User: What is the target, and where does the nanobody sit on it?

Expert: The target is a carrier domain-containing protein from Stappiaceae, possibly just one domain of it. The site is largely helical, with hydrophobic side chains bordered by charged and polar ones, and takes in some neighboring loop residues.

User: Here is the target: MNIELQERAVELSWLINWFREQNPTLASLADDDMESADFFAAEYIDSFGVIMLIEAAEQEFGIKFDEDDFQNRTFSKVSGLADIIRDKRTP

And the starting nanobody, 113 residues long: DVQLQASGGGSVQAGGSLRLSCVASQNIRRFIILGWYRQVPGSQRERVALIFGWNTIYAGSVEGRFTISRDNAKNSIYLQMNNLKPEDSAVYYCRAVSRSSYWGQGTQVTVSS

Modelled complex:
Amino acid sequence: MNIELQERAVELSWLINWFREQNPTLASLADDDMESADFFAAEYIDSFGVIMLIEAAEQEFGIKFDEDDFQNRTFSKVSGLADIIRDKRTP
Amino acid sequence: DVQLQASGGGSVQAGGSLRLSCVASQNIRRFIILGWYRQVPGSQRERVALIFGWNTIYAGSVEGRFTISRDNAKNSIYLQMNNLKPEDSAVYYCRAVSRSSYWGQGTQVTVSS
């Protein structure tokens, strides 16, 4: 139906669940708080977790991040990363 | 392949300053994480300072004394180390991360009291 009204819902939900699987202390955090967070500054994951995140997202969504994605100011925000993933799925 | 060449280490008295440099063989825009780690013999490498996207993160023990920076035009990462203490003595390694982790060979910092 209206996929544009939910254009990143799949990506966002997947990310939130993935972060909770990596860091159980996030279980009590509201989805809205998670999606607005900078996931590295908020310590949802460490540097090894970032490598795992890139691999997991690329495998899950059939995408490949490039240097422009890594240099995007919003890459470190859960909502921004969801937008980047969605954009790479729908060139 | 990615090569990282760290330099700028040396001996300094406590309270002194050093500036470490790390030159990459590739465009450093390709990496999501750039950083410095340090290691004393018998211990694991510990994180000192990282750049992740537009964020910088410091170990608590160096916050306010060390500054990480980058110069994309020179494919270089820097660590300005001020007010050095004997406990800062270590081999310092630069690191670049994307889908894999790449390490420099390290540069020795020795701080004497």

How do they meet?

Expert: All structures and outcomes here are model predictions, not experimental measurements. Numbering is sequential along each chain and follows no antibody scheme.

The binder's CDR1 and CDR2 cover the target's F39, F40, V50, F70 and F75, while CDR3 reaches its I51 and E58. The target's D38, S47, D68, Q71 and S76 supply polar contacts.

User: Each step makes a replacement in the template, the best binder so far. What does R99K do to the starting design?

Expert: It is computed to be unfavorable. In CDR3, R99 forms a salt bridge with the target's E58 and a hydrogen bond to its F65 backbone. Lysine keeps the bridge, loses that bond and lies near the target's like-charged K64. Positive charge alone seems insufficient, perhaps because arginine's broad tip can serve several partners. R99 stays.

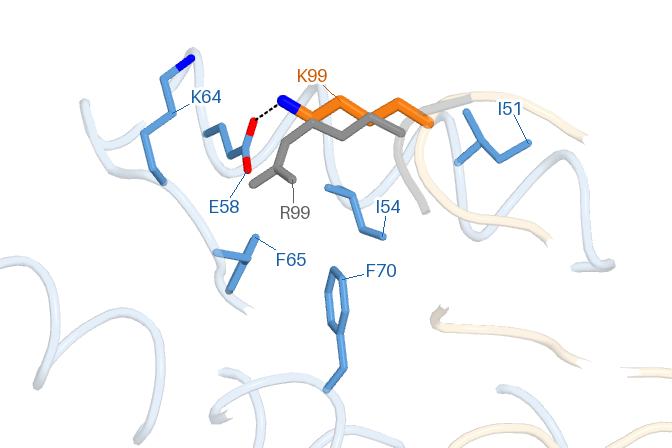
R99K near the target's E58, K64 and F65, with the old side chain gray, the new one orange and target residues blue. Dashes in these pictures mark polar contacts in a single prediction; only those that persist from model to model count as bonds in the text.

User: What about L50I, in CDR2?

Expert: The modelled interface is essentially unchanged. Leucine rests against the target's F40, whereas isoleucine only grazes it. That contact apparently tolerates some loosening, and the template keeps L50.

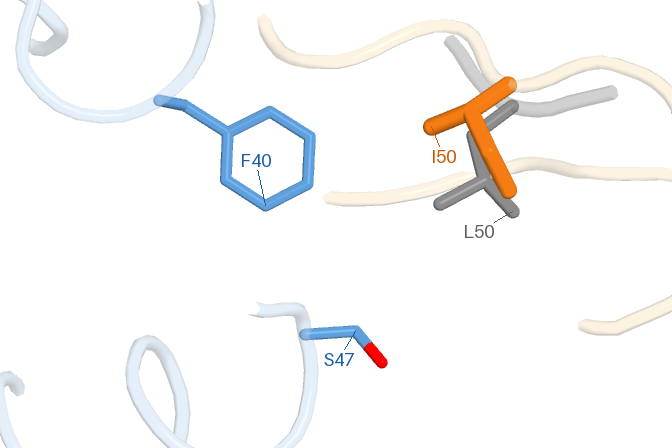
L50I with the target's F40 and S47.

User: And F52M, in the same loop?

Expert: The modelled interface improves. Phenylalanine contacts the target's F39, F40, V50 and S76; methionine trades V50 for F75 and keeps the rest. A flexible hydrophobic chain may fit among these aromatic rings better than another rigid ring does. Elsewhere, the binder's R29 and R47 gain salt bridges to the target's E67 and E43, which could also contribute. M52 enters the template.

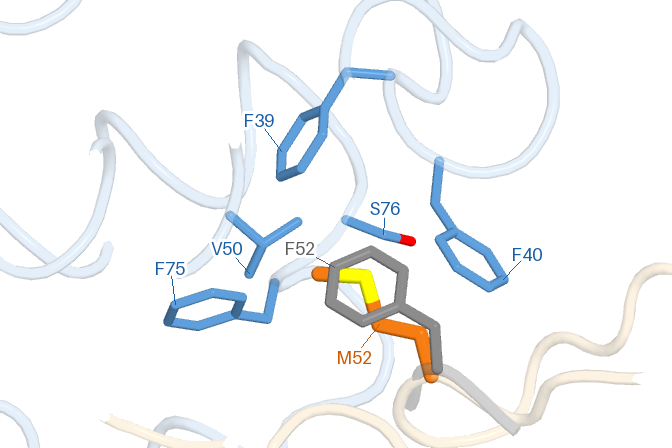
F52M among the target's F39, F40, V50, F75 and S76.

User: How does S98Q fare in CDR3?

Expert: This replacement is computed to be unfavorable. Serine lies at the fringe of the target's I51, I54 and F70. Glutamine presses against F70, but the binder's R99 loses contact with the target's I54. A longer polar group may suit this hydrophobic surface poorly, or may displace its neighbor. S98 remains.

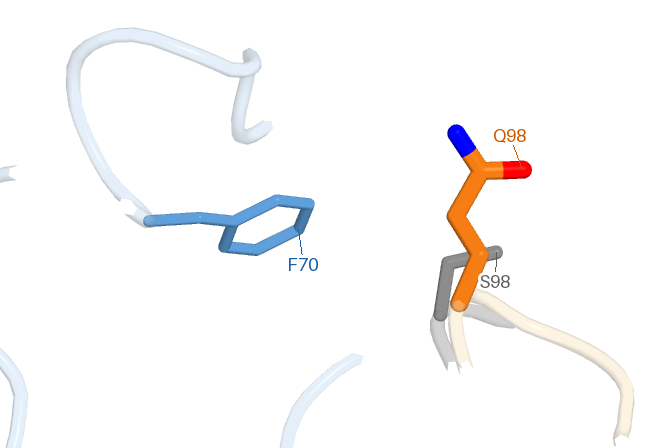
S98Q beside the target's F70.

User: What happens with G53A, in CDR2?

Expert: The modelled interface deteriorates. Glycine just brushes the target's F70, while alanine meets its Q71. The binder's W54 gains contacts, but its I33 loses the target's F40, M52 loses F39, and R47 loses the bridge to E43. In this template, the added methyl may disturb how the loop sits, so glycine stays.

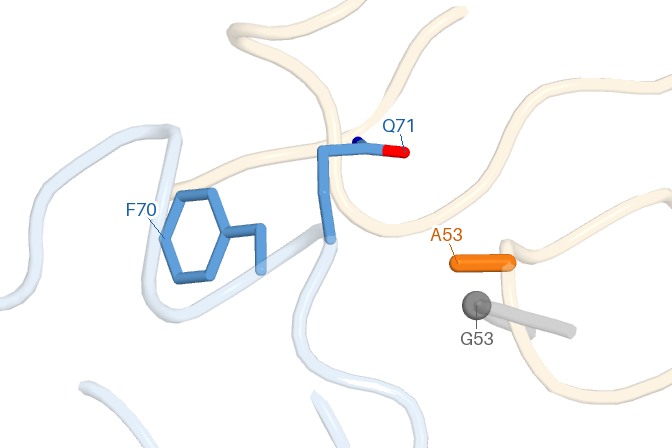
G53A with the target's F70 and Q71.

User: What does R99W give?

Expert: It is computed to be strongly unfavorable. Tryptophan lies along the target's I54, E55 and E58, but forfeits arginine's salt bridge to E58 and hydrogen bond to the F65 backbone. A bulky neutral ring beside acidic residues is probably a poor substitute. Lysine, which keeps the bridge, costs less, suggesting that charge matters here. The template retains R99.

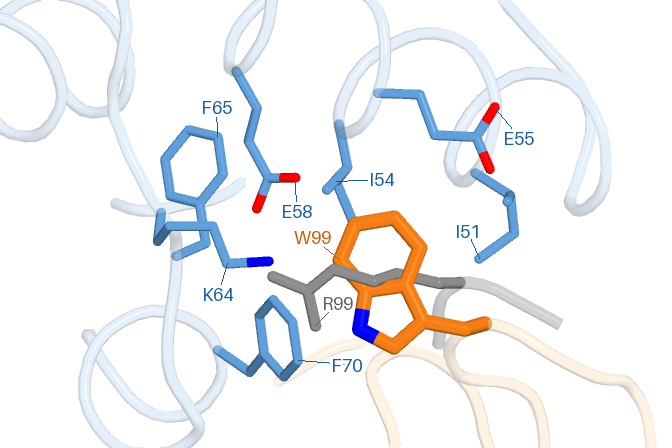
R99W with the target's I54, E55, E58 and F65.

User: And V97E, also in CDR3?

Expert: This step is computed to be favorable. Valine sits against the target's I51, while glutamate only skims I51 and S47. Elsewhere, the binder's I32 moves from the target's V50 and F75 to I51, W54 gains a hydrogen bond to Q71, and R29 loses its backbone bond to Q71. Glutamate has no salt bridge to the target, and its own contacts do not explain the gain. E97 joins M52 in the template.

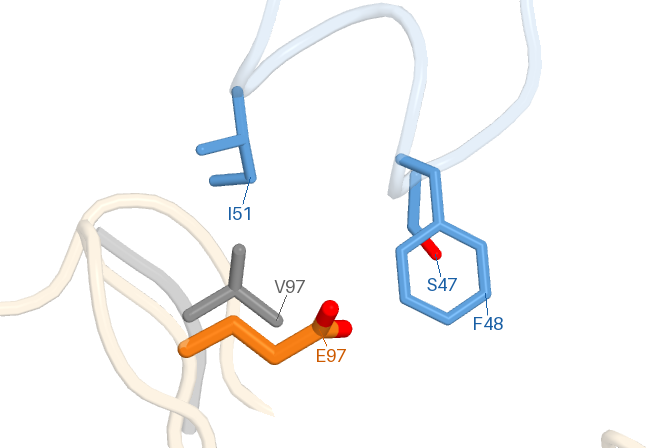
V97E near the target's S47, F48 and I51.

User: How does G53A behave on this template?

Expert: The modelled interface neither improves nor deteriorates appreciably. Glycine is only marginally in touch with the target's F70 and Q71; alanine contacts Q71 and forms a backbone hydrogen bond to the target's R73. The pose shifts, returning the binder's I32 to the target's V50 and F75 and breaking the bridge to E43. Gains and losses may cancel, so the cost of alanine seems to depend on context. G53 is kept.

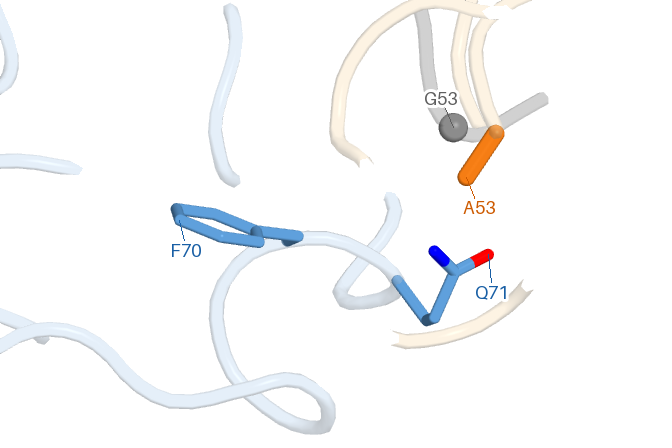
G53A beside the target's F70 and Q71.

User: What about N55S, in CDR2?

Expert: Here the modelled interface improves. Asparagine hydrogen-bonds to the target's D38 and S76 and touches F40. Serine gives up S76 but holds the others. The binder's I33 and L50 gain contact with F40, and M52 with the target's F75, although W54 loses a hydrogen bond to Q71. The smaller polar side chain plausibly lets its neighbors settle closer to the aromatic patch. S55 is carried forward.

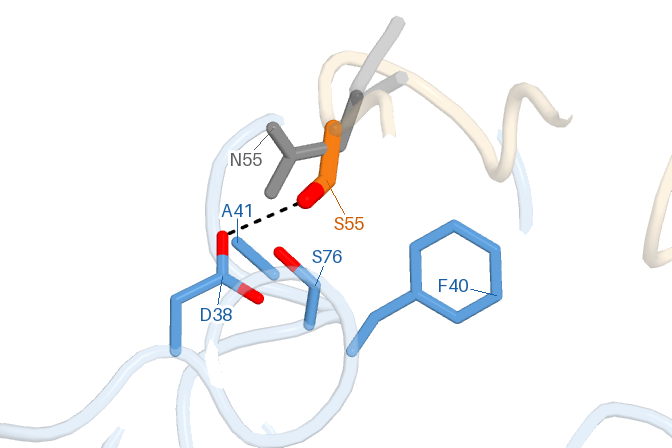
N55S with the target's D38, F40, A41 and S76.

User: And S55F?

Expert: The modelled interface deteriorates sharply. Serine's hydrogen bond to the target's D38 and its contact with F40 disappear, leaving a phenyl ring against the aspartate. The binder's I33 also loses F40, and I57 loses the target's A41. The ring cannot replace the hydroxyl as a donor and probably crowds the site. S55 stays.

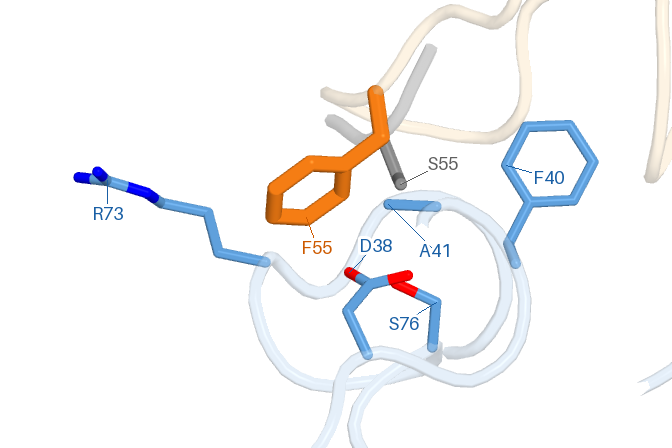
S55F near the target's D38, F40, R73 and S76.

User: What is the effect of R29K, in CDR1?

Expert: It is computed to be neutral. Both side chains lie against the target's E67 and Q71 and form a salt bridge with E67. Either long, positive residue appears adequate here, unlike at binder position 99. The template keeps R29.

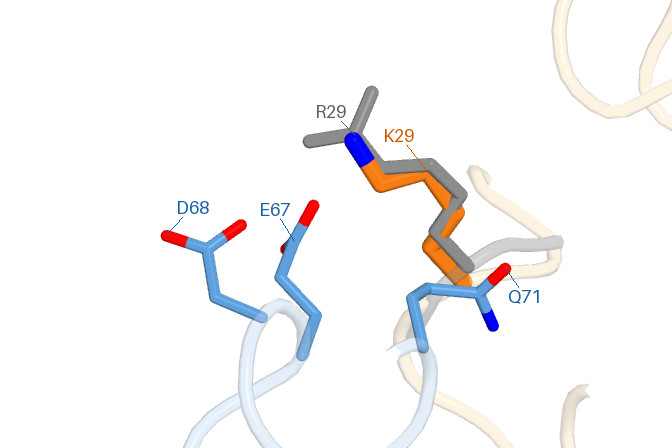
R29K with the target's E67, D68 and Q71.

User: How about W54F, in CDR2?

Expert: The modelled interface holds about level. Tryptophan leans on the target's R73 and hydrogen-bonds to its Q71 backbone. Phenylalanine keeps only the R73 contact. Aromatic rings pair well with arginine, and that may matter more than the lost bond. W54 remains.

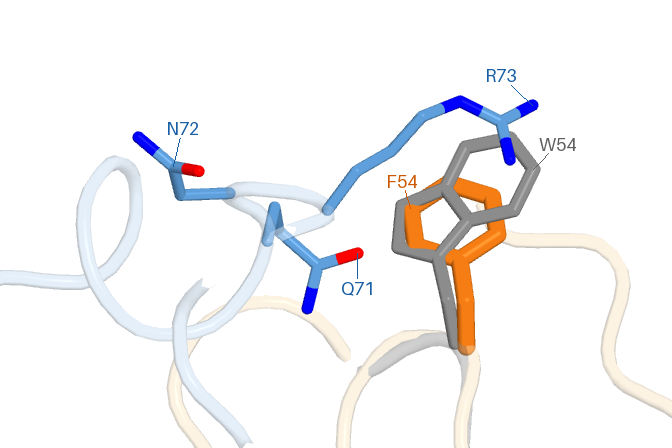
W54F beside the target's Q71, N72 and R73.

User: What does N27R do in CDR1?

Expert: No clear change is computed. Asparagine's hydrogen bond to the target's E67 becomes a salt bridge. The binder's R29 already pairs with that glutamate, so further positive charge may add little. N27 is retained.

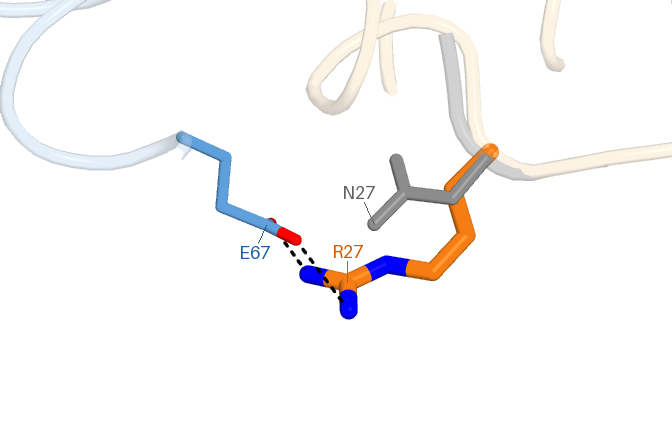
N27R with the target's E67.

User: And I51L, in the binder's CDR2?

Expert: This step is computed to make little difference. Both isomers make only glancing contact with the target's F40, so the position seems peripheral. The binder's I57 loses the target's A41 without evident cost. The template keeps its isoleucine.

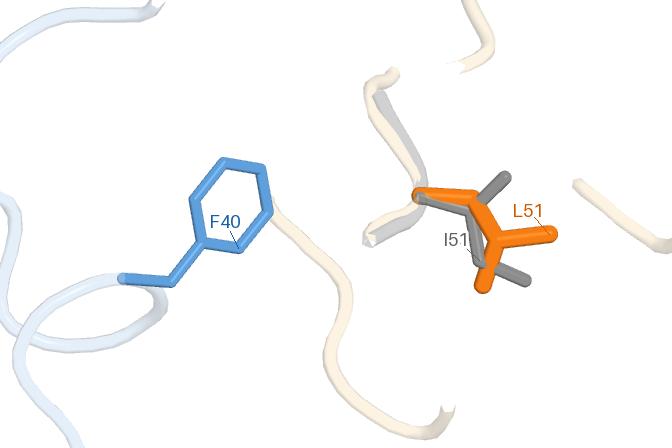
The binder's I51L near the target's F40.

User: What comes of S55L?

Expert: Leucine is computed to be highly unfavorable. It touches the target's D38, F40 and A41 but cannot make serine's hydrogen bond to D38. The binder's I33 loses F40, M52 loses the target's F75, and R47 loses its bridge to E43. Together with phenylalanine and asparagine, this suggests that both small size and a hydrogen-bond donor count here. S55 stays.

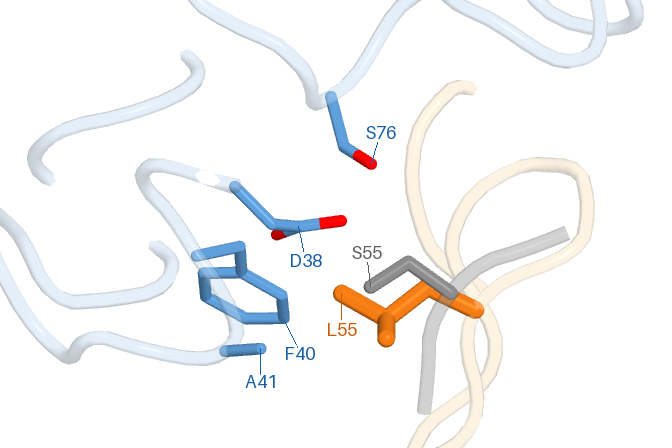
S55L with the target's D38, F40, A41 and S76.

User: And F31Y, in CDR1?

Expert: The modelled interface is much the same. Either ring scarcely reaches the target's F70, and the added hydroxyl finds no partner on the target. F31 is kept.

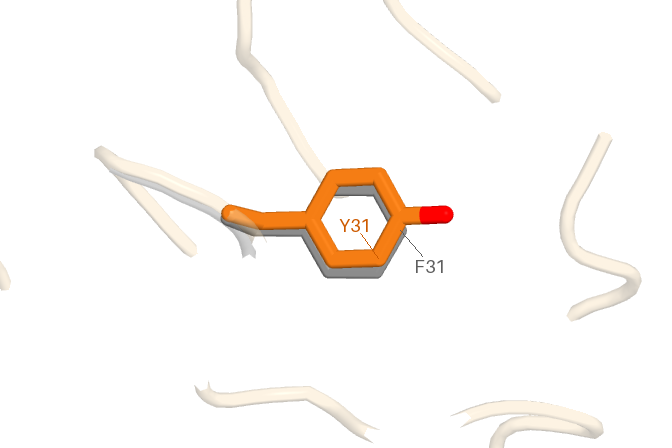
F31Y, with no target residue close enough to be drawn.

User: Which design is best overall?

Expert: The best carries F52M+V97E+N55S. Its modelled interface improves greatly on the starting one and is predicted with confidence, though whether it really binds is unknown.

Its sequence is: DVQLQASGGGSVQAGGSLRLSCVASQNIRRFIILGWYRQVPGSQRERVALIMGWSTIYAGSVEGRFTISRDNAKNSIYLQMNNLKPEDSAVYYCRAESRSSYWGQGTQVTVSS

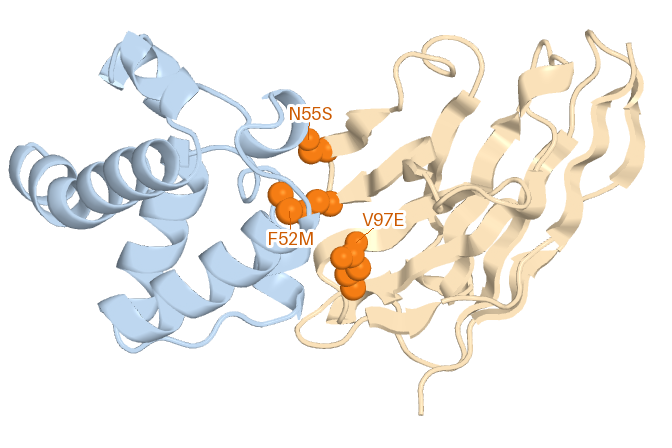
The final complex, with the target pale blue, the binder pale orange and side chains that differ from the start as orange spheres.

User: What does this target want from a binder?

Expert: The predictions favor a hydrophobic center with polar partners around it. The binder's I32, I33, L50, M52 and I57 cover the target's F39, F40, V50, I51, I54, F70 and F75, with flexible methionine preferred to phenylalanine at binder position 52.

At the rim, they favor a small donor such as serine at binder position 55, facing the target's D38, and arginine at 99, facing its E58. Either arginine or lysine serves at binder position 29 against the target's E67, and either tryptophan or phenylalanine at 54 against its R73. The framework's R47 pairs with the target's E43. Glutamate is preferred to valine at binder position 97, for unclear reasons, while the replacements tried at binder positions 27, 31, 50 and 51 change little.

Above all, the predictions argue against bulky hydrophobic residues at binder positions 55 and 99, where they remove polar bonds to the target's acidic side chains. They also disfavor lysine at 99 and glutamine at 98, and find alanine at 53 neutral at best.